A binder for this site has to solve a mixed chemical problem: the surface interleaves acidic and basic side chains with nonpolar patches and exposed backbone. The target is an annelid protein containing an IRF tryptophan pentad repeat domain, and the binder is a nanobody. Every structure and binding outcome here is predicted by computer, and none is measured.

Target: MLLRPWLELHLETGDVPGLEWVDRSRSMFRILWKHRSKGNWTSLHGAVFVEWAKNTGRYSDNMDSRPNYAHLKTRLRCAINKAPDIEEVESLTNMRAYEPFKVYKFLPKPG

Starting nanobody: QVQLQESGGGLVQAGGSLRLSCAASGNTVSDYSMGWYRQAPGKEREFVAAIYRAGITNYADSVKGRFTISRDNAKNTVYLQMNSLKPEDTAVYYCASQLGLYWGQGTQVTVSS

The two are predicted to dock like this:
Amino acid sequence: MLLRPWLELHLETGDVPGLEWVDRSRSMFRILWKHRSKGNWTSLHGAVFVEWAKNTGRYSDNMDSRPNYAHLKTRLRCAINKAPDIEEVESLTNMRAYEPFKVYKFLPKPG
Amino acid sequence: QVQLQESGGGLVQAGGSLRLSCAASGNTVSDYSMGWYRQAPGKEREFVAAIYRAGITNYADSVKGRFTISRDNAKNTVYLQMNSLKPEDTAVYYCASQLGLYWGQGTQVTVSS
């Protein structure tokens, strides 16, 4: 599934920890963005990156090793950076919060 | 604007039970993840429990089997049922909306031996 449809599906179903609407009417959503080395990090903080990797065929649950969360996070960041219809809302992003997060919005689809 | 108000904290003996409540306004608790965190004196705030929009729940290992998160959509309220309480559960408990986008002021839970 392509990135924007994938994000829209999981934002509507609410089934991926760390991926949620901030303001649905403005198409703004956030993604938890906590570094794996933080002492209060849990698998919840990596769930969105794992689920995106599964969607692209780059990860499966039958792997023997722990996920490389830094790599998976980079994959999602790069996918978002390449998306012409998604932009970060830097004024609402808060990497200093207790649970660090980035805020994004969907732009209107090209017609 | 989202506001969260915790209640139900207090002093309880080890082995006892408490139910915390988090009344929300400015959002609908069934539309967003809701969670509980706690902070003991001199320690960092730690995750306790979350309930996601689809009804999936998650718990810290230290509370699994003893604590239950739930919500009442009619009252726009989230609960934390705490059973078999231990002195190490002593902390200020914070309600959080949207995985920490909004926080309550906290309610003190003290478990005496």

Both chains are numbered sequentially, without antibody-specific numbering. Edits are always to the binder, and each mutant is built on and compared with the template, the best design so far.

## Position 101

In CDR3, L101 rests against target V22 and F101. Is the L101→Y mutant a stronger binder?

Yes, it is predicted to be far stronger, and it becomes the template. Tyrosine keeps target F101 and trades V22 for R30, while binder E46 gains a hydrogen bond to target N40. An aromatic ring plausibly suits both a phenyl neighbour and arginine's flat, charged end.

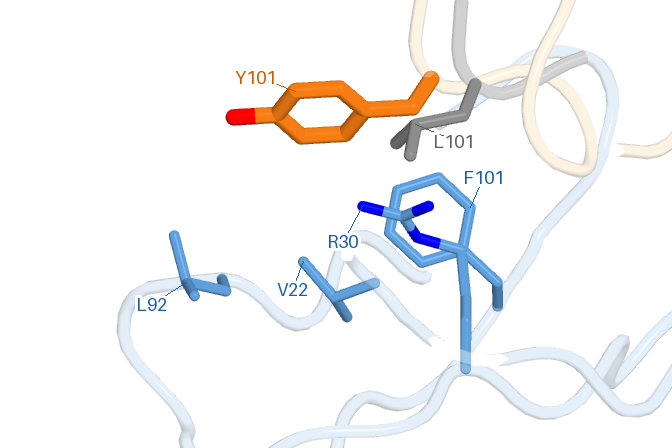
L101→Y near target V22, R30 and F101, with the old side chain gray, the new one orange and target residues blue. Only one of the repeated predictions is pictured each time, with dashes for its possible hydrogen bonds; the description keeps to bonds found in a majority of the models.

## Positions 31 and 101

D31 in CDR1 grazes target E20, and Y101 lies against target R30 and F101. Does the nanobody bind better with D31→R/Y101→L?

No, it is predicted to be far worse, with no reliable placement on the target. The mutant undoes the previous gain and reverses a charge, so both edits may contribute.

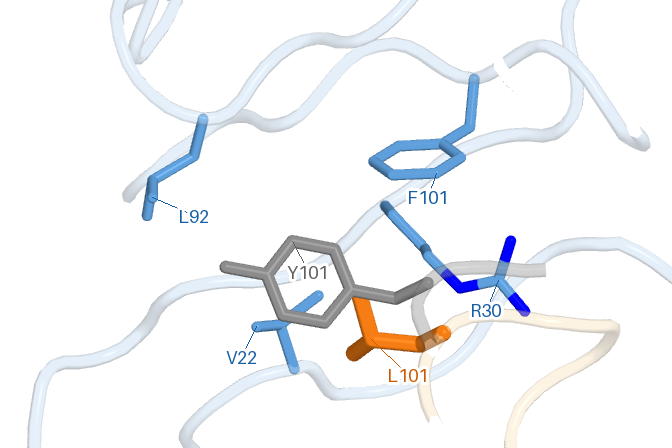
Y101→L near target V22, R30 and F101.

## Position 56

I56 in CDR2 leans on target P17. With I56→N, is binding tightened or loosened?

Greatly loosened, by the look of the model. Asparagine finds no lasting partner, and binder E46 and F47 lose their hydrogen bonds to target N40. In this pose, it seems to give up a nonpolar contact for nothing in return.

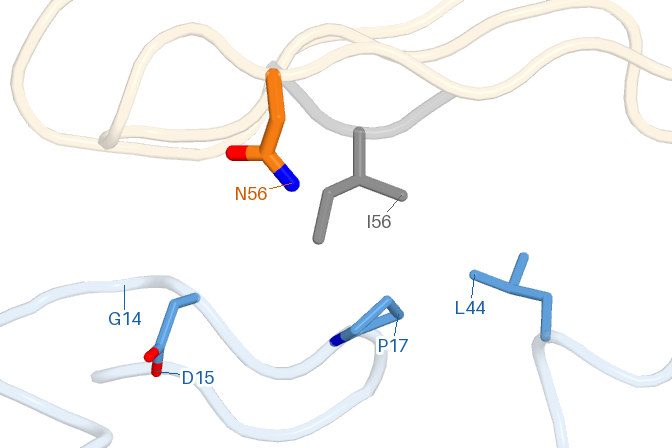
I56→N near target D15 and P17.

## Position 101

Y101 covers target R30 and F101. If we swap in Y101→T, does the binder hold on any differently?

Yes, it is predicted to lose some hold. Threonine hydrogen-bonds to target R30 but leaves F101, and binder E46 and F47 release target N40. The side chain is probably too short to span the patch.

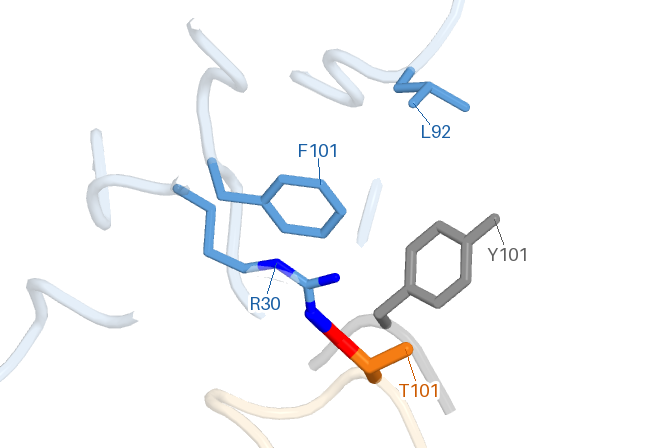
Y101→T near target R30 and F101.

## Position 56

The template's I56 touches target P17. Is I56→W beneficial, detrimental or neutral?

Strongly detrimental in the prediction, which yields no trustworthy complex. Tryptophan keeps the position nonpolar but may be too bulky for it.

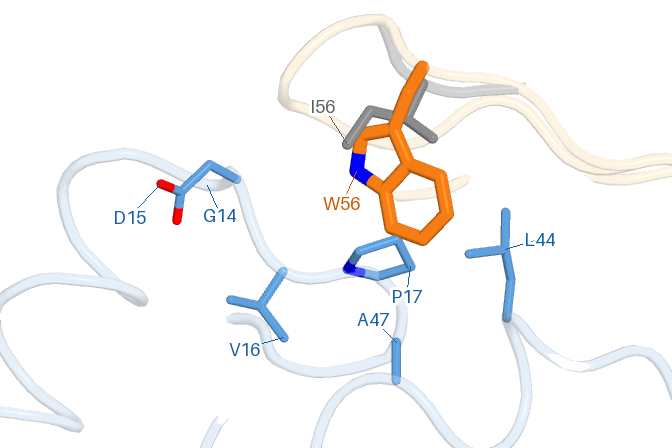
I56→W, laid onto the template's pose, near target D15, P17 and L44.

## Positions 54 and 99

A54 in CDR2 shares a backbone hydrogen bond with target G14. L99 in CDR3 contacts target G18, E20 and R30, and its backbone bonds to E20. Is binding diminished in the A54→Q/L99→V mutant?

Yes, predicted binding is sharply diminished. Glutamine bonds to the backbone of target T13 instead, and valine moves to target L32 and E99. Either change could unseat its loop.

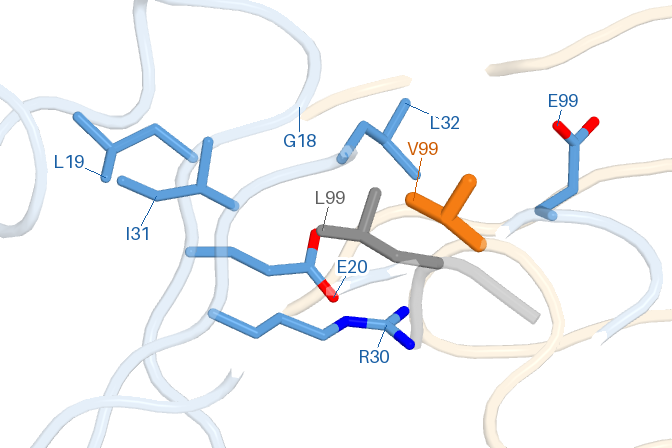
L99→V near target G18, E20, R30, L32 and E99.

## Positions 56 and 101

I56 meets target P17, while Y101 meets target R30 and F101. Is I56→D/Y101→E a stronger binder?

No, it is expected to be far weaker, and no dependable pose emerges. Both edits put charge against partly nonpolar surface, a likely cost even with target R30 available to pair with glutamate.

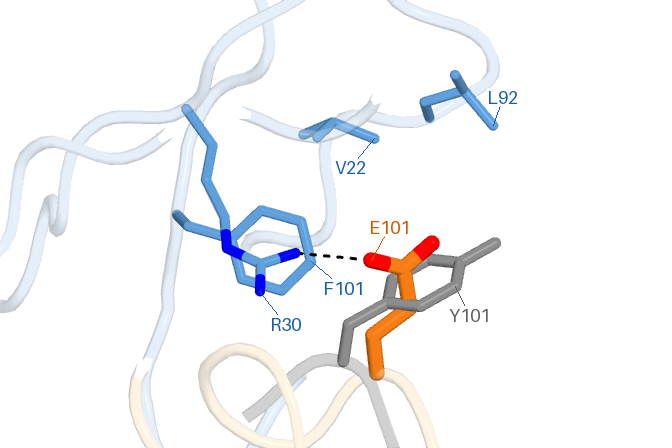
Y101→E near target V22, R30 and F101.

## Position 53

R53 in CDR2 lies along target G14 and hydrogen-bonds to the backbone of target L11 and E12. Does the nanobody bind better with R53→S?

No, it is modelled as worse. Serine bonds only to the backbone of target G14. Arginine's reach probably matters, since it can deliver positive charge to the carbonyls at the end of a target helix.

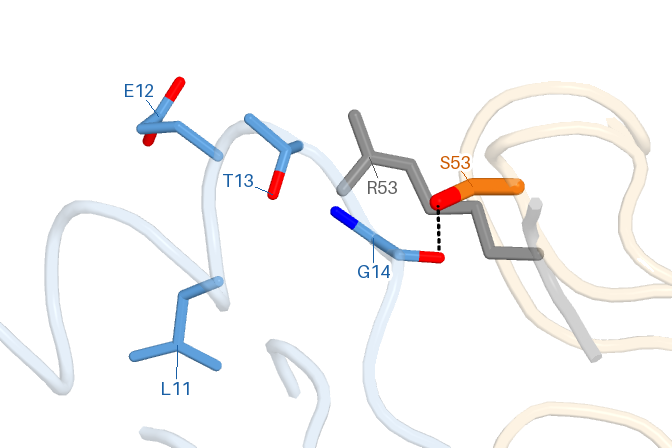
R53→S near target L11, E12 and G14.

## Position 52

Y52 in CDR2 sits against target P17. Does Y52→R tighten or loosen binding?

It loosens predicted binding considerably. Arginine still touches target P17, but the framework contacts rearrange, with binder E46 and F47 letting go of target N40. Positive charge may be unwelcome here, though the local contacts offer no clear explanation.

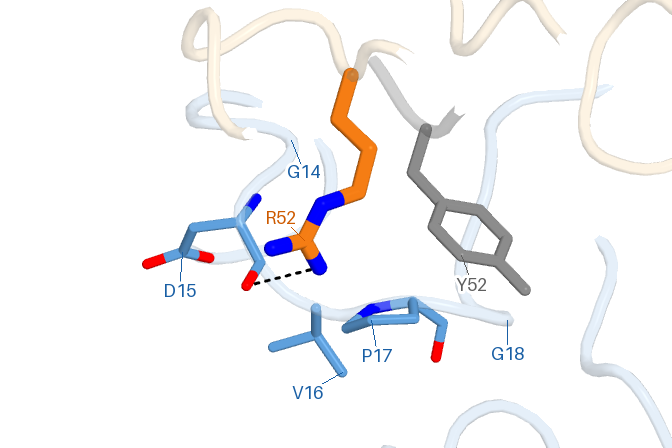
Y52→R near target P17 and G18.

## Positions 28 and 56

T28 in CDR1 only brushes target R24, and I56 rests on target P17. With T28→Y/I56→N swapped in, does the binder's hold change?

Yes, it is predicted to hold far better, and this mutant becomes the template. The nanobody settles into a different position. N56 hydrogen-bonds to the backbone of target D15, and binder Y32 reaches target W21 and the backbone of D23 and R24.

Since I56→N alone fared badly, T28→Y makes the difference in this background. Yet Y28 merely skims target V22, so its effect is presumably indirect, and it may need N56.

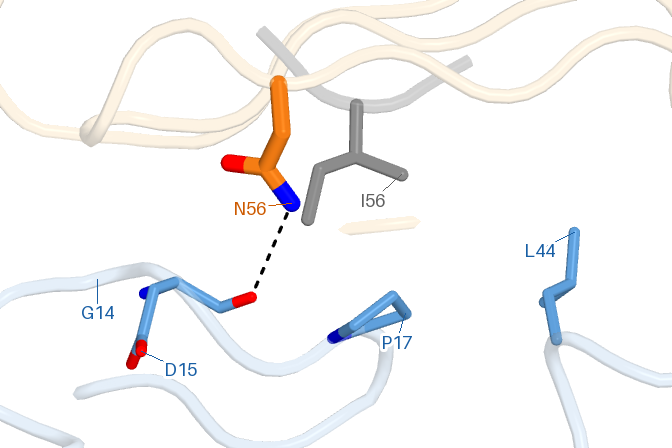
I56→N near target G14, D15 and P17.

## Position 99

L99 now nestles against target P17 and L32. Would you call L99→Y beneficial, detrimental or neutral?

Highly detrimental, the model says. Tyrosine keeps those partners, adds target G18, E20 and E99, and bonds to the G18 backbone. Meanwhile binder Y32 loses target W21 and its bond to D23, and binder R53 loses its backbone bond to target G14. The larger ring may gain its contacts by displacing the other loops.

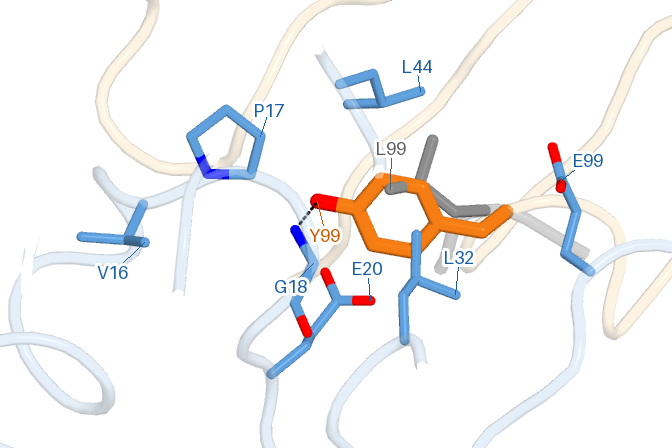
L99→Y near target P17, G18, E20, L32 and E99.

## Positions 52 and 101

Y52 touches target P17, and Y101 spans target V22, R30 and F101. Is binding diminished with Y52→Q/Y101→L?

No, predicted binding is enhanced, and both edits enter the template. Glutamine keeps target P17, and leucine keeps target R30 and F101. The contacts do not explain the gain, and neither edit can be credited alone. The early advantage of tyrosine at 101 may depend on the surrounding design.

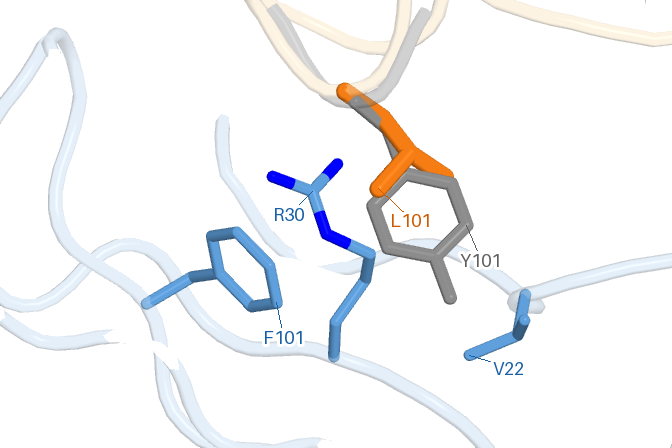
Y101→L near target V22, R30 and F101.

## Positions 31 and 53

D31 now forms a salt bridge with target R24. R53 bonds to the backbone of target L11, E12 and G14, though it sits near the like charge of target R26. Is D31→K/R53→S a stronger binder?

No, it is computed to be weaker. Lysine has no stable partner, serine retains only target G14, and binder Y32 slips off target D23 and R24. Losing the salt bridge and losing arginine's reach probably both hurt.

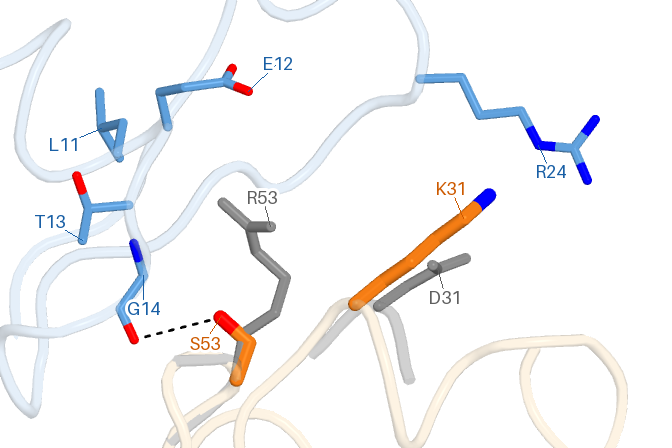
D31→K/R53→S near target L11, E12, G14 and R24.

## Position 53

R53 extends past target G14 to the backbone of L11 and E12. Does the nanobody bind better with R53→N?

No, the prediction is worse. Asparagine keeps target G14 but loses L11 and E12, with no other contacts changing. Those backbone bonds appear to be worth more than relief from repulsion by target R26.

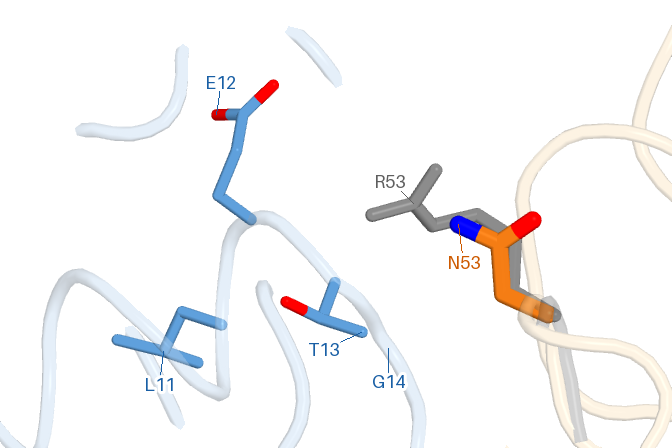
R53→N near target L11, E12 and G14.

## Positions 58 and 98

N58 in CDR2 touches target L44. Q98 in CDR3 lies against target E20 and hydrogen-bonds with target W21, V22 and R30. With N58→Y/Q98→R, is binding tightened or loosened?

Much loosened, judging by the model. Tyrosine adds target P17, and arginine preserves the hydrogen bonds but brings positive charge beside target R30. Binder Y32 also loses target D23 and R24. Repulsion or added bulk could be responsible.

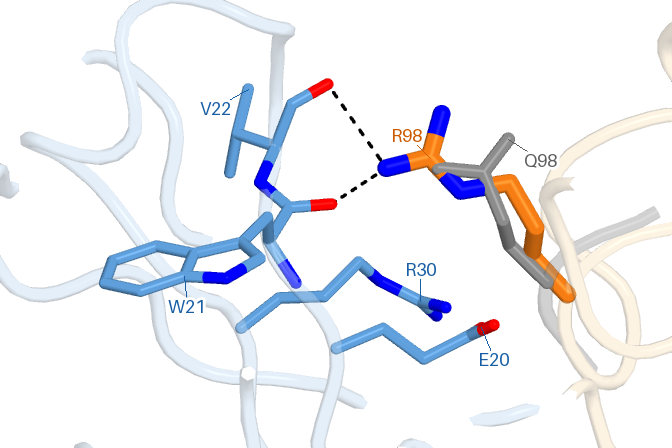
Q98→R near target E20, W21, V22 and R30.

## Positions 58 and 99

N58 contacts target L44, and L99 sits among target P17, L32 and L44. If we swap in N58→D/L99→N, does the hold differ?

Yes, the predicted hold weakens. Aspartate stays on target L44, while asparagine keeps only target L32. Leucine likely fills this nonpolar patch better, although the new charge at 58 may also cost something.

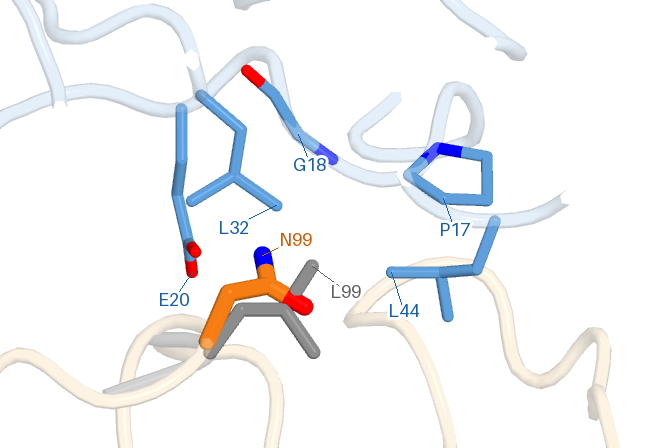
L99→N near target P17, L32 and L44.

## Positions 32 and 100

Y32 in CDR1 lies across target E20 and D23 and bonds to the backbone of R24. G100 in CDR3 hardly meets target R30. Which describes Y32→L/G100→H: beneficial, detrimental or neutral?

Severely detrimental in the computation, which cannot place the nanobody reliably. Leucine lacks tyrosine's hydroxyl, and histidine may crowd a loop that relies on glycine, but their effects cannot be separated.

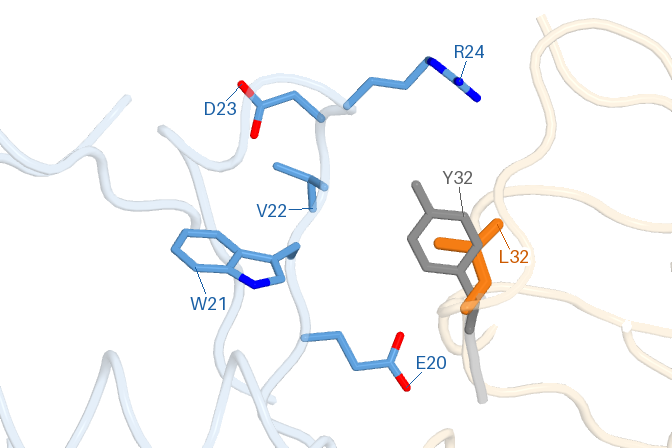
Y32→L near target E20, D23 and R24.

## Positions 33 and 53

S33 in CDR1 hydrogen-bonds to target E20 through both backbone and side chain, and R53 engages target L11, E12 and G14. Is binding diminished in S33→R/R53→S?

Yes, heavily so in the prediction, with no credible bound arrangement. R53→S did less harm on its own in an earlier template, which suggests that arginine at 33 adds damage, perhaps by overfilling the space beside target E20.

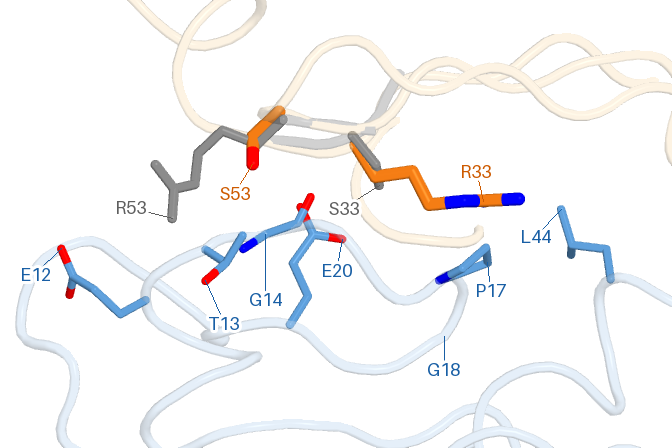
S33→R/R53→S, laid onto the template's pose, near target E12, G14 and E20.

## What the target asks of a binder

The best design overall carries T28→Y/Y52→Q/I56→N, with leucine back at 101. It is predicted to bind far better than the starting nanobody, and its interface is modelled with confidence.

Final nanobody: QVQLQESGGGLVQAGGSLRLSCAASGNYVSDYSMGWYRQAPGKEREFVAAIQRAGNTNYADSVKGRFTISRDNAKNTVYLQMNSLKPEDTAVYYCASQLGLYWGQGTQVTVSS

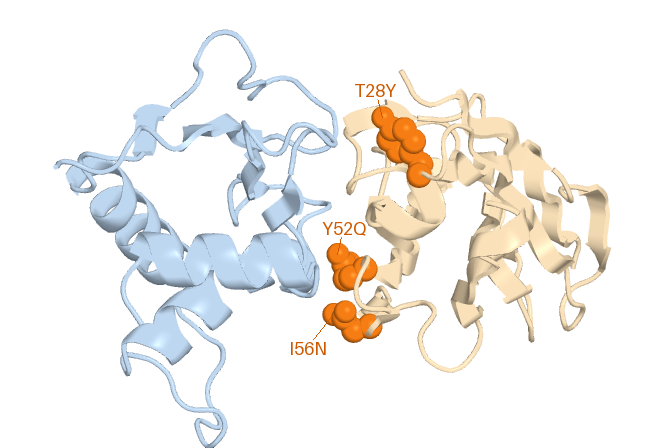
The final complex, with the target pale blue, the binder pale orange and side chains that differ from the start as orange spheres.

The predictions favor polar groups matched to the target's exposed backbone. Binder R53 has the clearest support, reaching target L11 and E12 where shorter residues fail. Binder A54, N56 and Q98 bond to the backbone around target G14, D15 and W21 to V22. In CDR1, they favor keeping an acid at 31 for target R24, tyrosine at 32 and a small hydroxyl at 33 for target E20, though these positions were changed only in paired edits.

On the nonpolar patches, the predictions favor leucine at 99 against target P17, L32 and L44, and leucine or tyrosine at 101, depending on context, against target R30 and F101. Binder Q52 covers target P17, while framework Y37, R45, F47 and W103 support the interface at target L44, Y98 and E99. Y28 and N56 are best kept together.

The predictions discourage large rings at 56 or 99, short side chains at 53 or 101, and arginine at 52. More tentatively, they argue against positive charge at 31, 33 or 98 and acids at 56 or 101.